The target is a Bacillota protein annotated as containing an integron-associated effector binding domain; the sequence used here may be one domain of it. The site spreads over several β-strands and their flanking loops and helices. A 77-residue minibinder meets it with two helices and a long connecting segment that includes a short strand.

Target sequence: MFNPLEKDVYIGFTTIQNNILTHTLYQPSIQISENSIIPEDMRVKNVVPHKYGVFTYMGLHRPEEINSNKLSHIFDYVFNTWMPTIDFDLREKFRFEYINYAKCNKQYCECDLYFPISILS

Starting binder: QLPRTPEEREAAKEALLRRAENGDDDDDDDGVVPPWRVPEMPPDPAYLAELEVSDDSDRRESRRAFREYVRALRRRQ

Computed backbone of the complex, before any changes:
Amino acid sequence: MFNPLEKDVYIGFTTIQNNILTHTLYQPSIQISENSIIPEDMRVKNVVPHKYGVFTYMGLHRPEEINSNKLSHIFDYVFNTWMPTIDFDLREKFRFEYINYAKCNKQYCECDLYFPISILS
Amino acid sequence: QLPRTPEEREAAKEALLRRAENGDDDDDDDGVVPPWRVPEMPPDPAYLAELEVSDDSDRRESRRAFREYVRALRRRQ
Repeated sequence: MFNPLEKDVYIGFTTIQNNILTHTLYQPSIQISENSIIPEDMRVKNVVPHKYGVFTYMGLHRPEEINSNKLSHIFDYVFNTWMPTIDFDLREKFRFEYINYAKCNKQYCECDLYFPISILS
Repeated sequence: QLPRTPEEREAAKEALLRRAENGDDDDDDDGVVPPWRVPEMPPDPAYLAELEVSDDSDRRESRRAFREYVRALRRRQ
């Protein structure tokens, strides 16, 4: 059966194509157990454990109103200030947004942005 | 420099709410990015069920539609 691990959690998964930050594929996603049976129009992606930099957006509005404009200052900081301070030669080919709707309501929302730093061994 | 704790995240949430209650809801760029943290993930892989959408899709609308689709799937189970 289709069985999400965290029923109220949405994952917006972004794949970066050809190492070009503006060439992205966005995939609405939900975390599942390894043996979940999924609908034919979905695909399973396996993300090995990583170390992440996690940045949190908080807003005094409904989570449905989260958009790129609201997140832009975090992306600007991450790409222009934070990433240059990270000493790695690996730019991971993905990032994702994590929204736990159980923590949100009509007057408050939060969204965690995950940027991979390295694979965990 | 140190990763933020759950307590510090709650403090940031309270500070944001207190600013709004005091009529200080000016949405300027001092909306400070919180310090980043490094969660440790267990060694097990994370499995994601995903829909394919085009790069030109509105990501907010795609999220809304996906959530409705998942709700419908779960109701049928």

All complexes are computer models, and every binding outcome is a prediction drawn from them, not a measurement. Each design makes substitutions in the binder and is compared with the reference, the best design up to that point.

## Position 44

The substitution p.Asp44Arg reverses the charge of a loop residue that only grazes target Pro49. The design is level with the reference in silico. Arg44 finds no lasting partner, which probably explains why its charge matters little, and the starting binder remains the reference.

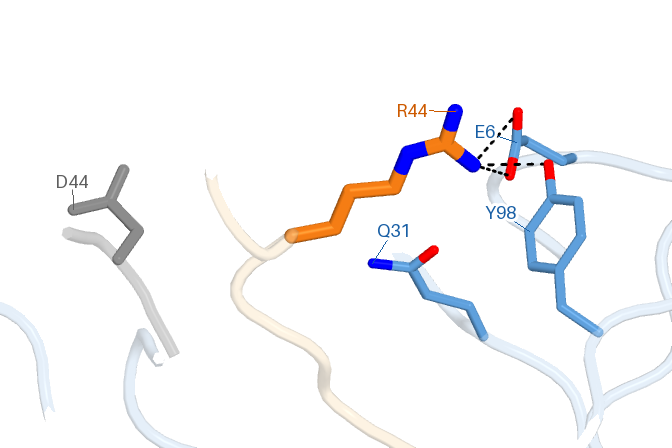
Binder p.Asp44Arg near target Glu6, Gln31 and Tyr98, with the old side chain gray (overlaid on the new pose), the new one orange and target residues blue. Only one of the repeated predictions is pictured each time, with dashes for its possible hydrogen bonds; a bond that most other predictions lack is treated as absent in the text.

## Position 50

In the binder's strand, p.Glu50Gln replaces a residue that lies against target Gln27, hydrogen-bonds to Ser29, pairs its backbone with Arg43 and forms a salt bridge with Lys45. The modelled interface improves, and this design becomes the reference. Gln50 gives up the salt bridge, keeps the other contacts and adds a hydrogen bond to target Gln27. An amide can donate as well as accept hydrogen bonds, which may suit these polar neighbours better than a carboxylate.

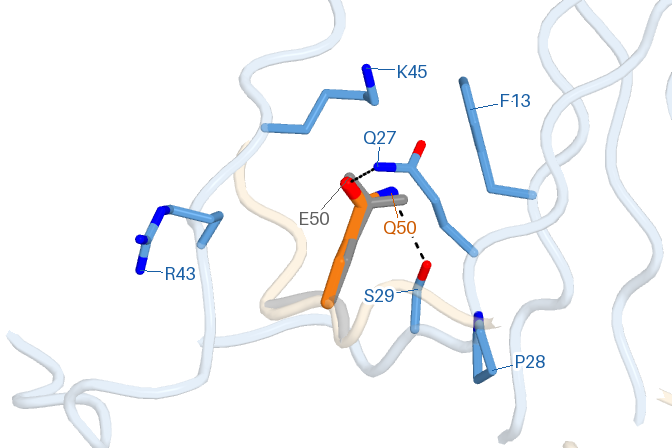
Binder p.Glu50Gln among target Gln27, Ser29, Arg43 and Lys45.

## Positions 48 and 51

This design combines p.Leu48Phe and p.Leu51Met. Binder Leu48 rests on target Ile11, Phe13, Ser29, Gln31 and Val47, and Leu51 on target Asp41 and Met42. The calculation has no clear preference, so neither is retained. Phe48 keeps its predecessor's partners except target Phe13, and Met51 keeps them all, suggesting that both places accept another large hydrophobic side chain.

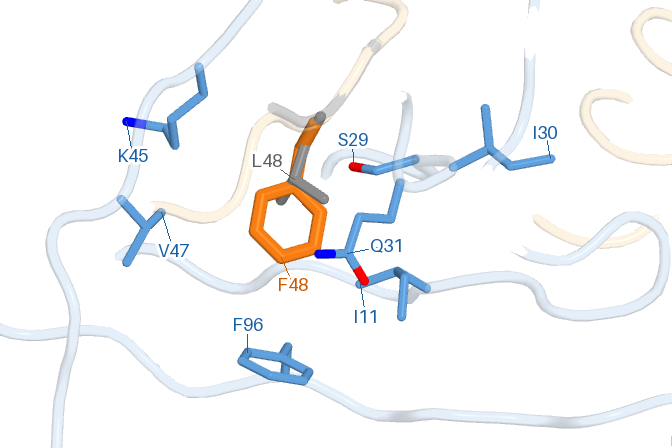
Binder p.Leu48Phe beside target Ile11, Ser29, Gln31 and Val47.

## Position 9

In the first helix, p.Arg9Tyr removes an arginine that forms salt bridges with target Glu110 and Asp112 but sits close to Lys103. The prediction is a tie, and the reference stands. Tyr9 leans on target Thr56 while binder Lys13 picks up a salt bridge to target Glu110, perhaps offsetting the loss.

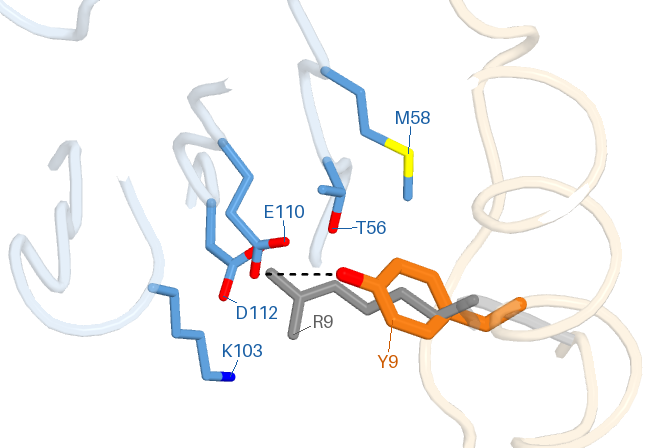
Binder p.Arg9Tyr with target Thr56, Lys103, Glu110 and Asp112.

## Positions 13 and 45

Here p.Lys13Asn accompanies p.Pro45Leu. The helical Lys13 touches target Tyr108, and the loop residue Pro45 touches target Ile11 and Phe96. The design outperforms the reference in silico, and both substitutions are carried forward. Asn13 makes no persistent contact, whereas Leu45 fits against target Gln31, Val47 and Phe96. Better hydrophobic packing by the leucine is a plausible cause, but the two effects cannot be separated.

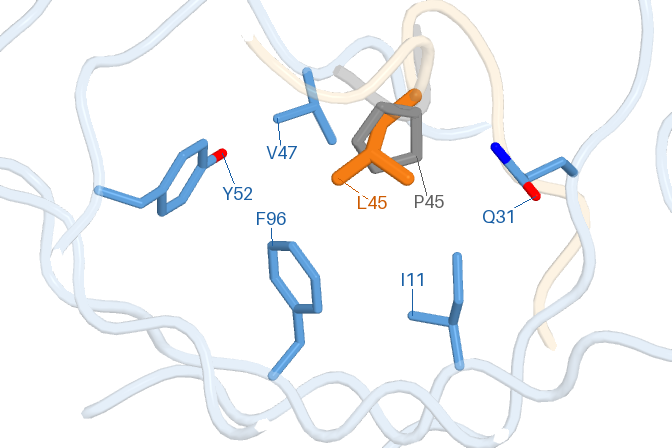
Binder p.Pro45Leu near target Ile11, Gln31, Val47 and Phe96.

## Positions 48 and 59

The substitutions p.Leu48Ala and p.Arg59Gln shorten two side chains. Binder Leu48 covers the patch around target Ile11 and pairs its backbone with Lys45; Arg59, in the second helix, hydrogen-bonds to target Thr14 and Thr24 and lies on Tyr26. The design comes out far behind in the prediction and is dropped. Ala48 merely brushes the target, and Gln59 keeps only the contact with target Tyr26. Either loss could be responsible.

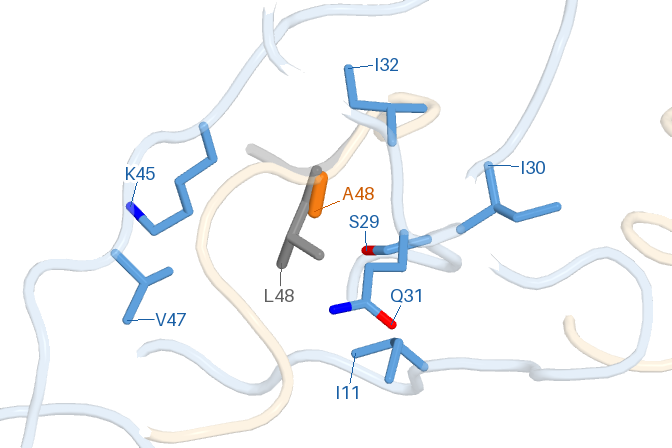
Binder p.Leu48Ala with target Ile11, Ser29, Gln31 and Val47.

## Positions 49 and 60

Next come p.Ala49Val and p.Arg60Lys. Binder Ala49 pairs its backbone with target Ile30 and touches Ile32, while Arg60 hydrogen-bonds to the backbone of target Glu64. The modelled interface is about as good as before, and the reference is kept. Val49 adds packing on target Ile30, Met42 and Val44, and Lys60 lies against target Glu64 and Glu65. Contacts lost by binder Tyr47 and Val53 may cancel any gain.

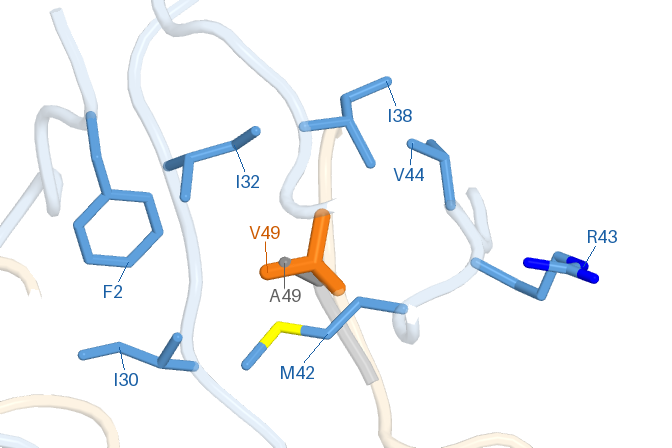
Binder p.Ala49Val among target Ile30, Ile32, Met42 and Val44.

## Positions 35 and 44

Two loop residues change in p.Pro35Glu and p.Asp44Gly. Binder Pro35 skims target Val54, Phe55 and Thr56, and Asp44 now hydrogen-bonds through its backbone to target Gln31. The design is neither favored nor disfavored by the calculation and is set aside. Both new residues repeat the old contacts, so these side chains seem to contribute little.

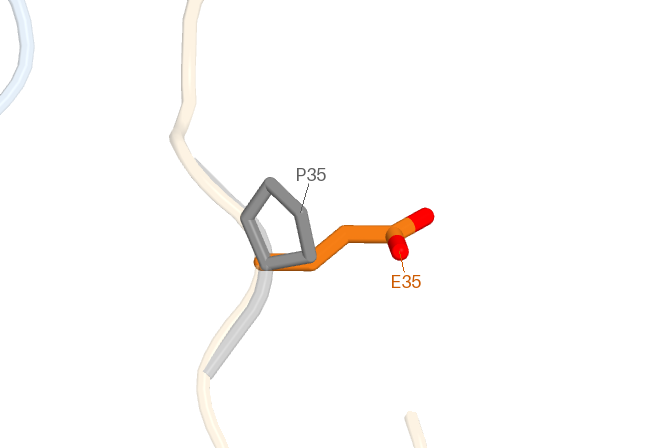
Binder p.Pro35Glu, with no target residue near enough to draw.

## Position 48

This time p.Leu48Ala is made alone, removing the leucine that spans target Ile11, Phe13, Ser29, Gln31 and Val47. The design underperforms by a wide margin in silico and is discarded. Ala48 touches target Met42 and pairs with Ile30, normally the partner of binder Ala49, which suggests that the strand slips out of register. This substitution is thus sufficient for a large predicted loss. Since phenylalanine was tolerated, hydrophobic bulk here probably anchors the strand.

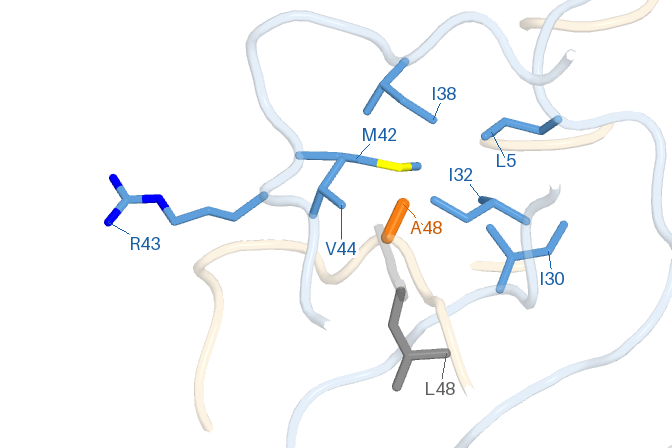
Binder p.Leu48Ala near target Ile30, Ile32, Met42 and Val44.

## Position 43

The substitution p.Pro43Val alters a loop residue resting on target Tyr114. The design comes out ahead in the prediction and is adopted as the reference. Val43 keeps that contact, reaches target Tyr52 and forms a backbone hydrogen bond with His50. Unlike proline, valine has a backbone NH to donate, and its branched side chain suits the two aromatic rings; both features may help.

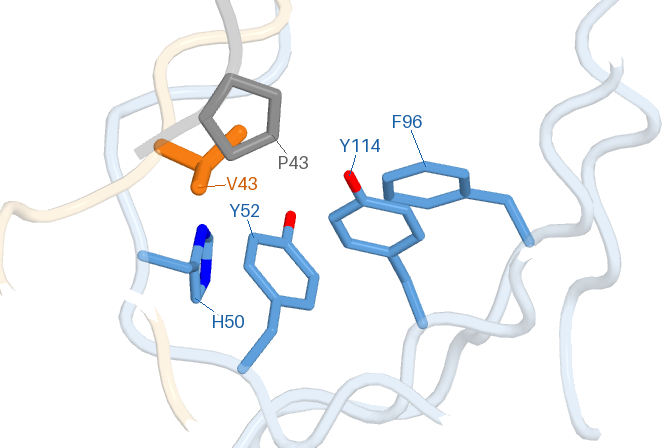
Binder p.Pro43Val with target His50, Tyr52, Phe96 and Tyr114.

## Position 3

Near the binder's N-terminus, p.Pro3Gln replaces a residue with no regular target contact. The prediction is essentially unchanged, and so is the reference. Gln3 is equally detached, as expected for a position outside the interface.

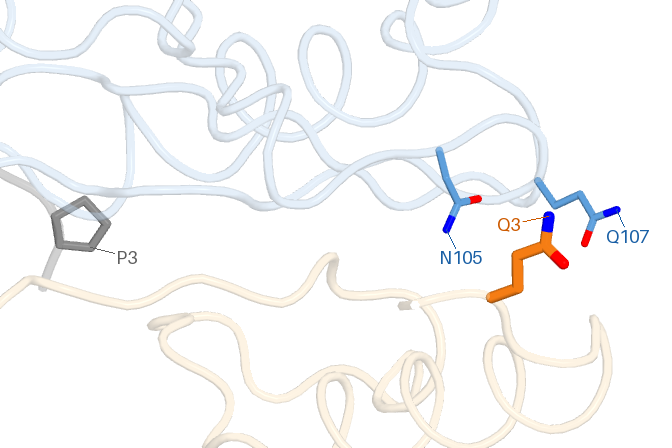
Binder p.Pro3Gln, old binder overlaid on the new pose, with target Asn105 and Gln107.

## Position 66

In the second helix, p.Phe66Val replaces a ring seated among target Tyr10, Pro28, Ser29, Ile30 and Met42. The modelled interface deteriorates sharply, and phenylalanine stays. Val66 no longer reaches target Ser29 or Met42, and hydrogen bonds from binder Arg59 to target Thr14 and from binder Arg63 to target Tyr101 disappear. Valine is probably too small to fill this hollow and hold the helix in place.

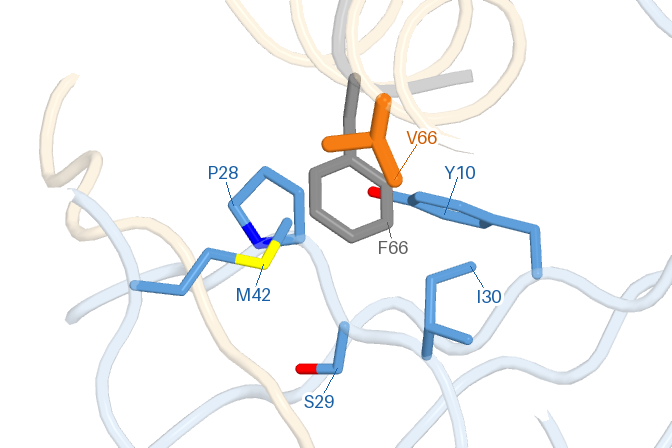
Binder p.Phe66Val among target Tyr10, Pro28, Ser29, Ile30 and Met42.

## Position 16

The substitution p.Leu16Arg changes a first-helix residue that has no stable target contact in the reference. The two designs are on a par in silico, so the arginine is not kept. Arg16 touches target Thr85 and hydrogen-bonds to its backbone, but this peripheral contact apparently adds little.

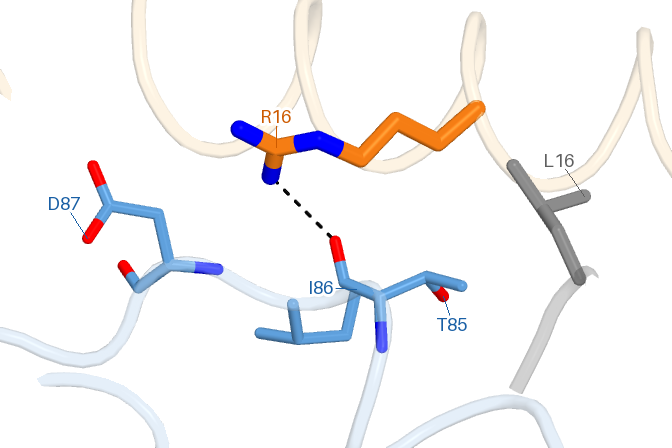
Binder p.Leu16Arg, old binder overlaid on the new pose, with target Thr85, Ile86 and Asp87.

## Position 69

With p.Tyr69Phe, the second helix loses a hydroxyl that hydrogen-bonds to target Asp41, on a ring lying against Asp41 and Met42. The design is strongly disfavored by the calculation and is not pursued. The pose shifts, and Phe69 moves into the hollow at target Tyr10, Pro28 and Ile30 that binder Phe66 fills in the reference. The hydroxyl therefore seems to help fix the helix's position.

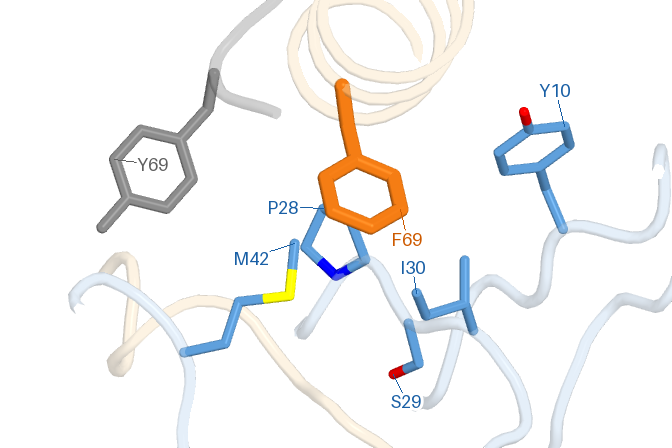
Binder p.Tyr69Phe with target Tyr10, Pro28, Ser29, Ile30 and Met42.

## Position 54

In the loop after the strand, p.Ser54Asn replaces a serine with no consistent target partner. The design draws level in the prediction, leaving the reference in place. Asn54 just grazes target Leu25, probably too lightly to matter.

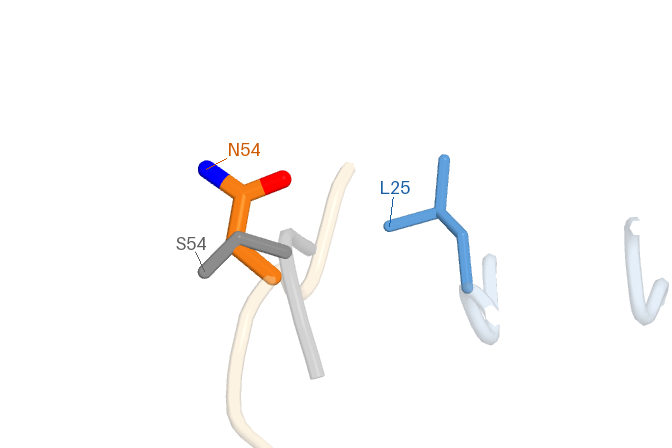
Binder p.Ser54Asn beside target Leu25.

## Positions 43 and 73

This design pairs p.Val43Asp with p.Leu73Ile. Binder Val43 engages target His50, Tyr52 and Tyr114, while Leu73, in the second helix, rests on target Phe2 and Pro39. The design underperforms in silico and is dropped. Ile73 keeps both partners, but Asp43 loses the backbone bond and retains only a faint contact with target Tyr114. A charge poorly suited to this aromatic surface is the likelier cause, though the pair alone cannot establish that.

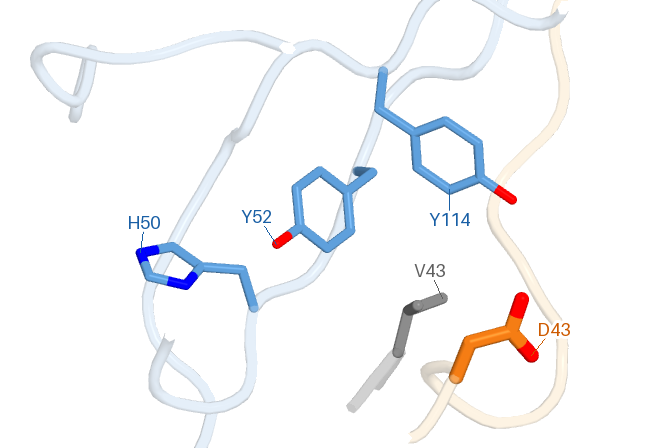
Binder p.Val43Asp near target His50, Tyr52 and Tyr114.

## Position 73

Made alone, p.Leu73Ile again replaces the leucine on target Phe2 and Pro39. The modelled interface holds steady, and the reference is unchanged. Ile73 preserves both contacts, which points to Asp43 as the source of the previous loss.

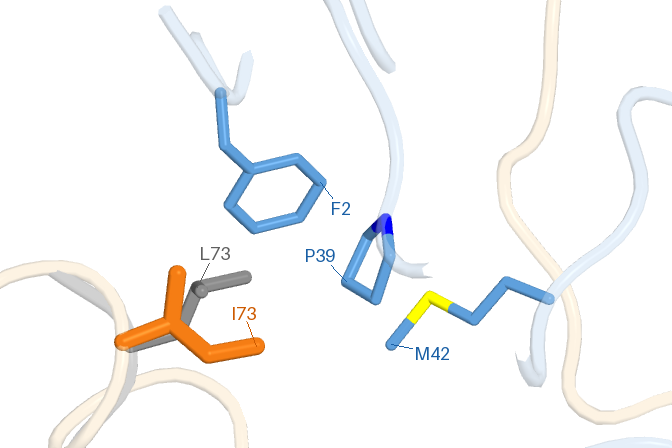
Binder p.Leu73Ile with target Phe2, Pro39 and Met42.

## The resulting binder

The best design carries p.Lys13Asn, p.Pro43Val, p.Pro45Leu and p.Glu50Gln. It far outperforms the starting binder in silico, and its interface is modelled with confidence.

Final binder: QLPRTPEEREAANEALLRRAENGDDDDDDDGVVPPWRVPEMPVDLAYLAQLEVSDDSDRRESRRAFREYVRALRRRQ

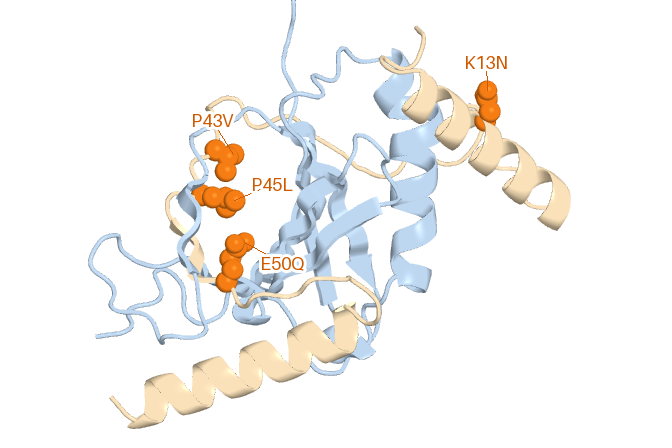
The final complex, with the target pale blue, the binder pale orange and side chains that differ from the start as orange spheres.

## What the target asks of a binder

The predictions favor a binder whose residues 46 to 51 pair their backbone with the target, anchored by a large hydrophobic side chain at 48. Neutral glutamine is preferred to glutamate at binder 50, although its extra bond to target Gln27 does not persist in the final model. In the preceding loop, they favor valine at 43, against target Tyr52 and Tyr114. Leucine at 45 fits against target Val47 and Phe96, but was tested only together with Asn13.

On the second helix, the calculations favor Phe66 in the hollow by target Tyr10 and Pro28, Tyr69 with its hydroxyl on target Asp41, and leucine or isoleucine at 73. The substitutions tried at binder positions 3, 9, 16, 35, 44 and 54 make little predicted difference. The changes to avoid, on this computed evidence, are shrinking the side chains at 48 or 66, removing the hydroxyl at 69, and placing an acid at 43.